# Substitutions in a nanobody designed against a PqqD family protein

Target, a PqqD family protein from Myxococcota: MSVRVSPRVYARAFGDEIVLLDFGVGEYFGLDPIGAEIWRRLEAGETLARIADSLVERYEVTREVALGDIVALVDEMRDKGLLEGPTH

Starting nanobody: QVQLVETGGGLVQAGGSLRLSCAASGNTSIIKRMGWYRQAPGKQRELVAAIRRRGITNYADSVQGRFTISRDNAKNAVYLQMNSLTPEDTAVYFCNANPSYLIWFPGYDQYWGQGTQVTVSS

Predicted starting complex, target first:
């Protein structure tokens, strides 16, 4: 449902992409333009459902497809320690 | 262990069309995103279009409305339909496959095709 950006992670824009710096483990990660948009909205506290609605408006996709891509990215970011918080 | 094979490049007159194809083989179930990049002589490689496993696409501003990326999941292939071509589209086009929605991380491994030349004459 709702997730939070890890407090150890800092984002820096690089063109249409974002570089995420994880100072907790000394690693860095990149996000492509779609991933960067999702990250910015997560930082702003938007729910995954709200983010999906925004992607539907901007891209020619269904809400189900958009939500599926968002959930997949969130799961991967959580596995890498970039996001915190329960989804219960 | 993903191999990418590109086809469809060539010489075309300005205003014309080409369709690039990229077939993926090997451990294709790990692929999360595929796309096309291009590199003109003396320039940096740039993203042209990308498509995620579930279908979201994005395009460079310079090709929006002229190029369409599509995917055939059964064939593990992506296509780039290029319409209204101009000499500025001349470049080597590379197919790319990424097993992650993230880029640039420790252990990052993405796959590239050999490239196919597209030349647009005026």
């Amino acid at each position: 449902m709702s997730v939070r950006v890890s407090p150890r992670v800092y984002a820096r824009a690089f063109g249409d992409e974002i570089v995420l710096l994880d100072f907790g483990v000394g690693e860095y990660f990149g996000l492509d333009p779609i991933g960067a948009e999702i990250w910015r909205r997560l930082e702003a506290g938007e729910t995954l459902a709200r983010i999906a609605d925004s992607l539907v408006e901007r891209y020619e996709v269904t809400r189900e497809v958009a939500l599926g891509d968002i959930v997949a990215l969130v799961d991967e970011m959580r596995d890498k320690g970039l996001l915190e918080g329960p989804t219960h | 262990q993903v191999q990418l094979v590109e086809t469809g490049g060539g010489l075309v007159q300005a205003g014309g069309s080409l369709r690039l194809s990229c077939a993926a083989s090997g451990n294709t179930s790990i692929i999360k995103r595929m796309g096309w990049y291009r590199q003109a002589p003396g320039k940096q490689r740039e993203l042209v279009a990308a498509i995620r496993r579930r279908g979201i696409t994005n395009y460079a501003d310079s090709v929006q409305g002229r190029f369409t990326i599509s995917r055939d999941n059964a064939k593990n292939a992506v296509y780039l339909q290029m319409n209204s071509l101009t000499p500025e589209d001349t470049a080597v086009y590379f197919c790319n496959a990424n097993p992650s929605y993230l880029i640039w991380f420790p252990g990052y491994d993405q796959y590239w095709g050999q490239g196919t030349q597209v030349t647009v004459s005026s």

The site combines a helical face of the target, including I34, D69, L73 and E76, with a strand carrying G30 and L31 and the adjoining D32. The nanobody approaches it mainly through CDR2 and CDR3. Numbering is sequential along each chain, not by an antibody scheme.

All structures and outcomes here are computed predictions, untested by experiment. Each round alters the best nanobody so far, called the reference.

## Round 1: Y101K/L102P/I103P

The model says Y101K/L102P/I103P greatly weakens the interface, leaving no reliable binding arrangement. In the reference CDR3, Y101 rests on target A72 and L73, L102 on target L31 and E76, and I103 forms a main-chain hydrogen bond with target G30. Proline lacks an amide hydrogen and may disrupt this pairing, although the lost aromatic ring could also matter.

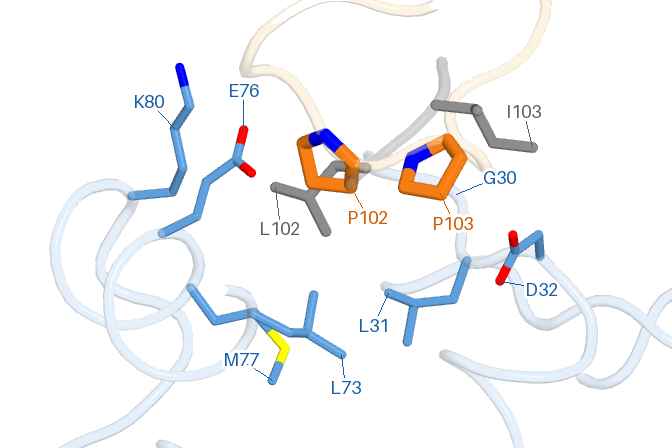
L102P and I103P near target G30, L31 and E76, with the variant overlaid on the earlier pose (old side chains gray, new ones orange, target residues blue). These views use one predicted model apiece and draw its polar contacts as dashes; a bond that most other predictions lack is treated as absent in the text.

## Round 2: R52H/I103Q/P106Y

Within the binder, R52H/I103Q/P106Y sharply decreases predicted affinity, and the complex becomes uncertain. Histidine is shorter than CDR2 residue R52 and mostly neutral, a poor match for its salt bridge to target D32. In CDR3, glutamine brings a polar group toward target L31, while P106 only grazed target Y28. The effects cannot be separated.

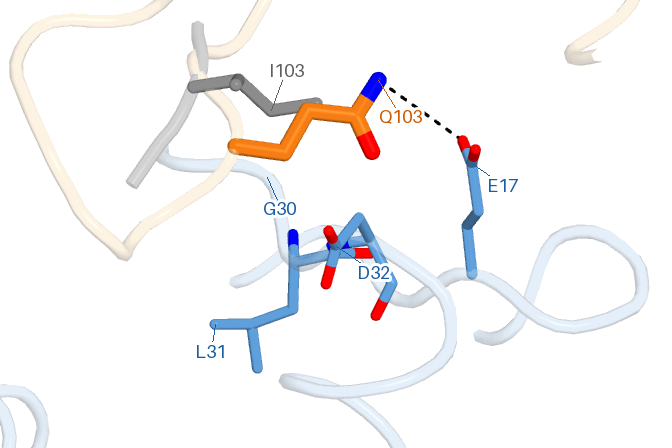
I103Q beside target G30, L31 and D32.

## Round 3: R54L/I56R/Y101W

With R54L/I56R/Y101W, modelled binding deteriorates severely, and the nanobody has no dependable placement. Its R54 lay against target G68 and D69, and I56 against the largely hydrophobic I34, Y59 and V61. A charge on that patch, or a bulkier ring at binder position 101, may fit badly.

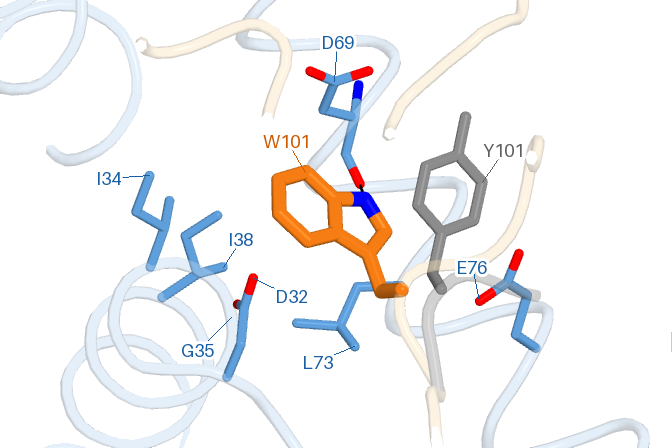
Y101W among target I34, D69, L73 and E76.

## Round 4: N58Y

The model indicates that N58Y strengthens the interface. In CDR2, asparagine touched only target I34, whereas tyrosine also covers P33, plausibly because its ring suits that nonpolar surface. Elsewhere, binder K32 gains a salt bridge to target E76, and L102 reaches target L73. This variant becomes the reference.

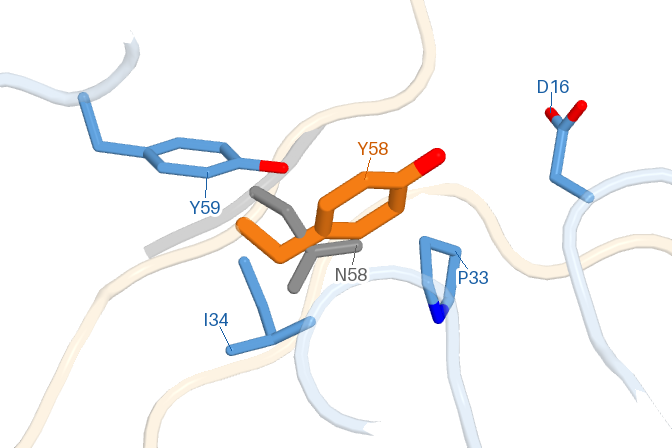
N58Y next to target D16, P33 and I34.

## Round 5: W104R

W104R leaves predicted affinity essentially unaltered. At this CDR3 position, arginine keeps tryptophan's contact with target F29 and adds a salt bridge to E27, but sits near the similarly charged K80. These effects may cancel, and the reference keeps W104.

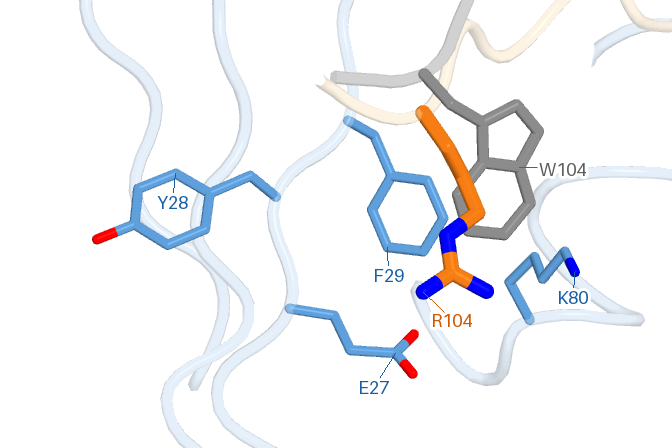
W104R with target E27, F29 and K80.

## Round 6: F105A

With F105A, computed binding holds steady. The CDR3 phenylalanine only brushed target Y28, so its ring apparently contributes little here. Alanine touches target F29 and binder P106 meets target E27 and F29, while L102 loses its hold on target E76. The substitution is not retained.

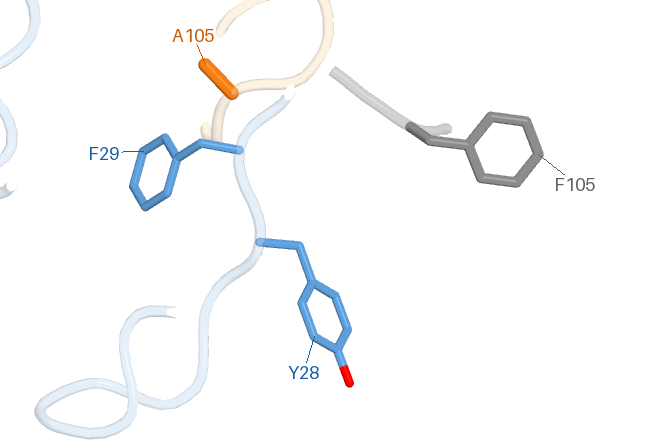
F105A near target Y28 and F29, with the old binder overlaid on the new pose.

## Round 7: R52N

According to the model, R52N drastically weakens the interface, and no credible complex emerges. Binder R52 now bridges target D32 and D69 while lying against I34. Asparagine has neither the charge nor the reach to do this, which suggests that the arginine is an anchor. R52 stays.

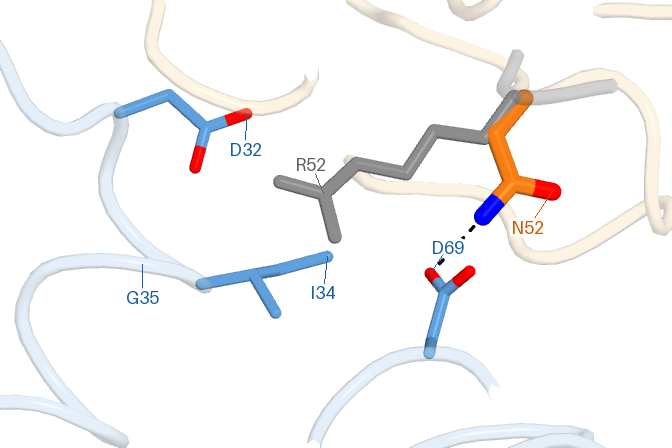
R52N facing target D32, I34 and D69.

## Round 8: G55V/I103K/F105Y

G55V/I103K/F105Y greatly decreases expected affinity, leaving the binding mode unresolved. Binder G55 and F105 had only glancing contacts, with target V65 and Y28 respectively, whereas I103 sat on target G30 and L31. Lysine may suit that nonpolar spot poorly, and valine may strain the CDR2 turn, but neither is tested alone.

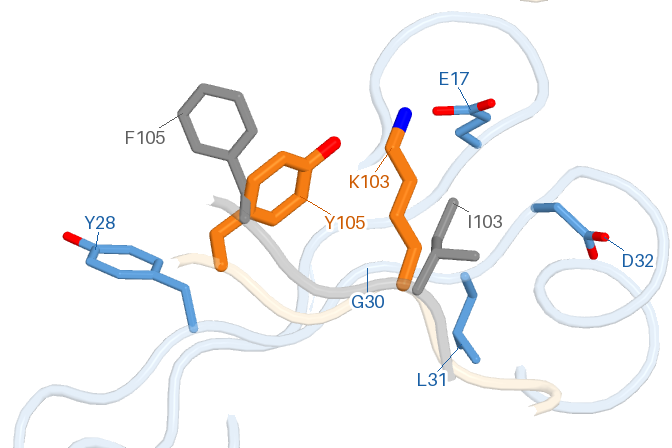
I103K and F105Y along target Y28, G30 and L31.

## Round 9: R54G

With R54G, modelled binding improves over the reference. Arginine and glycine both merely skim target V65 and D69, so the contacts do not explain the gain. Glycine may let CDR2 turn more easily. The substitution is carried forward.

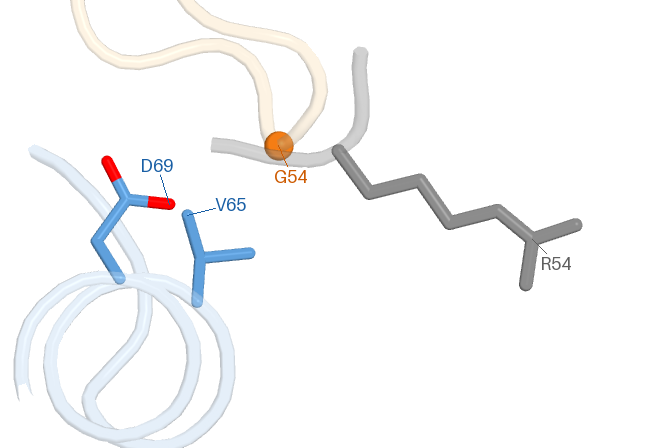
R54G near target V65 and D69.

## Round 10: W104D

The model says W104D leaves the interface about as strong as before. Tryptophan covered target V19, F29 and G30, while aspartate keeps only F29 and forms a salt bridge with K80. Charge pairing seems to compensate for lost packing. The reference is unchanged.

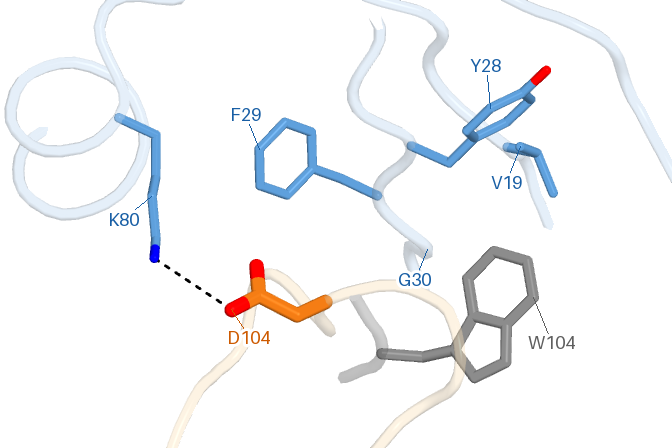
W104D with target V19, F29, G30 and K80.

## Round 11: R52F

R52F decreases the nanobody's predicted affinity. Phenylalanine still lies against target I34 and D69 but cannot form salt bridges with D32 and D69, and new hydrogen bonds from the binder backbone at G54 and G55 to target D69 do not make up the difference. The loss is milder than with asparagine, suggesting that both bulk and charge count. R52 is kept.

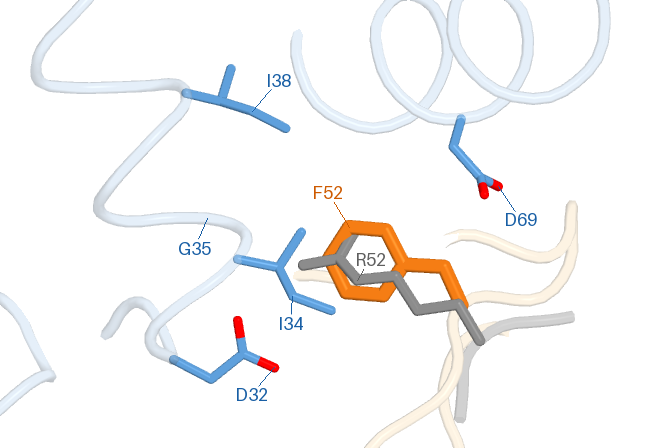
R52F facing target D32, I34 and D69.

## Round 12: I56M/T57I/S100D

With I56M/T57I/S100D, computed binding improves. Flexible methionine keeps the contacts with target I34, Y59, V61 and D69 and trades V65 for A66, while binder position 57 remains peripheral. In CDR3, D100 presses against target E76 despite their like charges, and Y101 gains a hydrogen bond to target D69. No single substitution can be credited, and all three enter the reference.

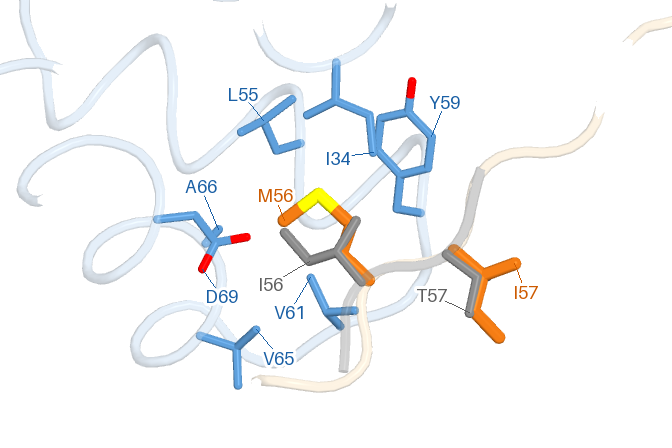
I56M and T57I by target I34, Y59, V61 and A66.

## Round 13: G55P/I57V/Y58R

In the model, G55P/I57V/Y58R weakens the interface severely, with no trustworthy docking arrangement. Binder G55 and I57 hardly touched the target, but Y58 covered target P33 and I34 and hydrogen-bonded to D16. Losing that ring or stiffening CDR2 with proline could be responsible.

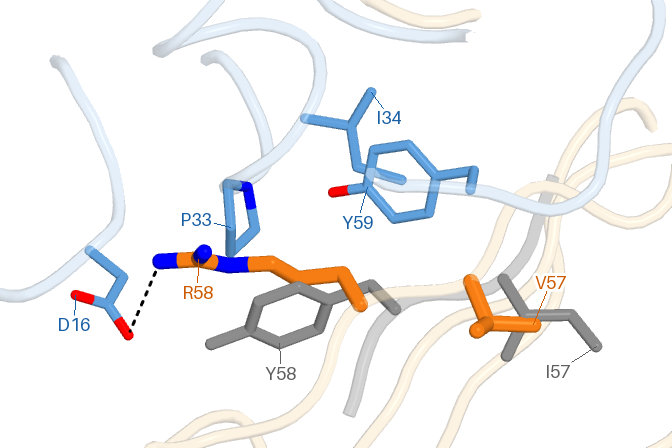
Y58R and I57V near target D16, P33, I34 and Y59.

## Round 14: G54Y/M56W/F105L

G54Y/M56W/F105L does not appreciably alter predicted affinity. Tyrosine settles on target V65, and tryptophan adds target L55 to methionine's contacts. Leucine preserves the main-chain hydrogen bond that F105 now makes with target Y28, and also reaches V19 and G30. The extra packing brings no net benefit, so none is adopted.

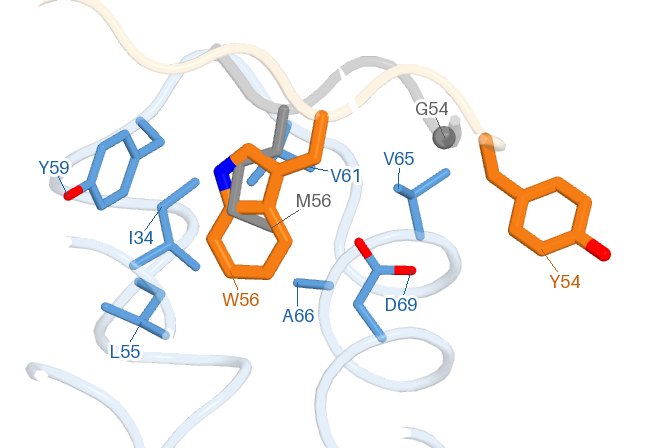
M56W and G54Y against target I34, L55, Y59 and V65.

## Round 15: N98Q/I103V/W104D

With N98Q/I103V/W104D, modelled binding improves over the reference. CDR3 position 98 has no stable target contact before or after, and the smaller V103 keeps the main-chain bond to target G30. D104 gives up tryptophan's contact with target E27, retains F29 and pairs with K80. W104D alone was neutral in an earlier reference, so the source of the gain is unclear. All three are carried forward.

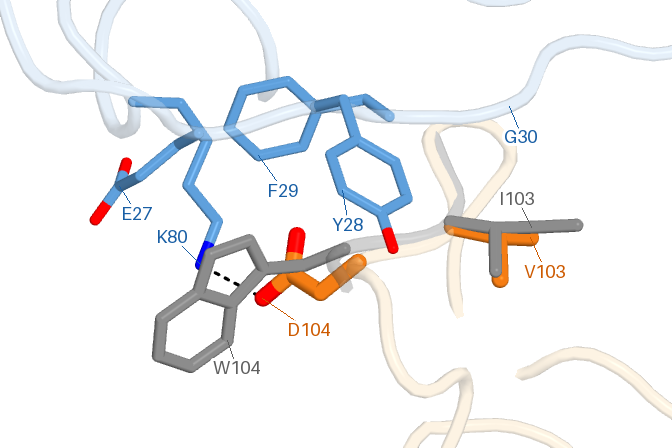
W104D and I103V beside target E27, F29, G30 and K80.

## Round 16: G55S/Y58T/L102V

The model finds that G55S/Y58T/L102V weakens the interface. Serine, like glycine, just grazes target V61. Threonine keeps target P33 but loses I34 and the hydrogen bond to D16, and valine falls short of target M77, K80 and L82, which leucine reached. Shortening these side chains probably costs packing, and the reference stands.

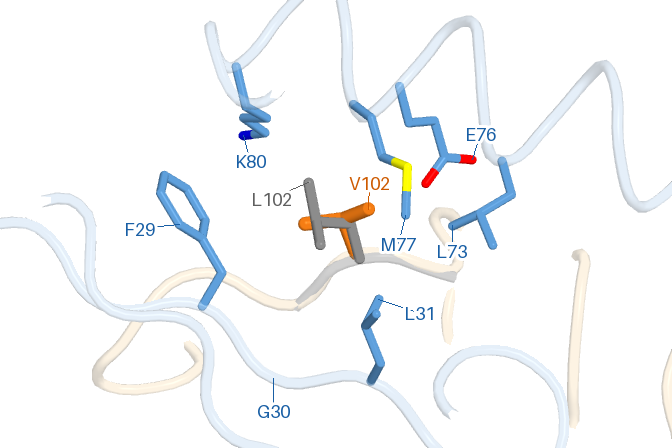
L102V among target F29, L31, E76, M77 and K80.

## The resulting design

The best design is that of round 15, carrying R54G/I56M/T57I/N58Y/N98Q/S100D/I103V/W104D. It is predicted to bind far better than the starting nanobody, with a confidently modelled interface.

Final nanobody: QVQLVETGGGLVQAGGSLRLSCAASGNTSIIKRMGWYRQAPGKQRELVAAIRRGGMIYYADSVQGRFTISRDNAKNAVYLQMNSLTPEDTAVYFCNAQPDYLVDFPGYDQYWGQGTQVTVSS

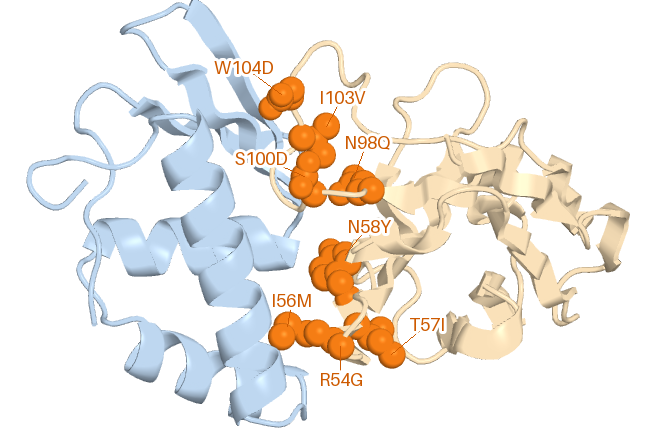
The final complex, with the target pale blue, the binder pale orange and side chains that differ from the start as orange spheres.

## What the target wants from a binder

In CDR2, the predictions favor a long, positive side chain at position 52, where arginine spans target D32 and D69 and neutral replacements fare worse. They also favor tyrosine at 58, over target P33 and I34, and glycine over arginine at 54. Position 56 suits a hydrophobic residue against target I34, Y59 and V61, with no evident reward for exceeding methionine's size.

In CDR3, the favored design places Y101 against target D69 and A72, and L102 among target F29, L31, M77 and L82. The binder backbone at 103 and 105 pairs with target G30 and Y28, with valine or isoleucine serving at 103. Positions 104 and 105 tolerate varied side chains, including aspartate at 104 opposite target K80.

The clearest change to avoid is removing R52. On the weaker evidence of combined substitutions, the predictions also disfavor proline at binder positions 55, 102 or 103, polar or charged residues at 56 or 103, and replacement of Y58, Y101 or L102.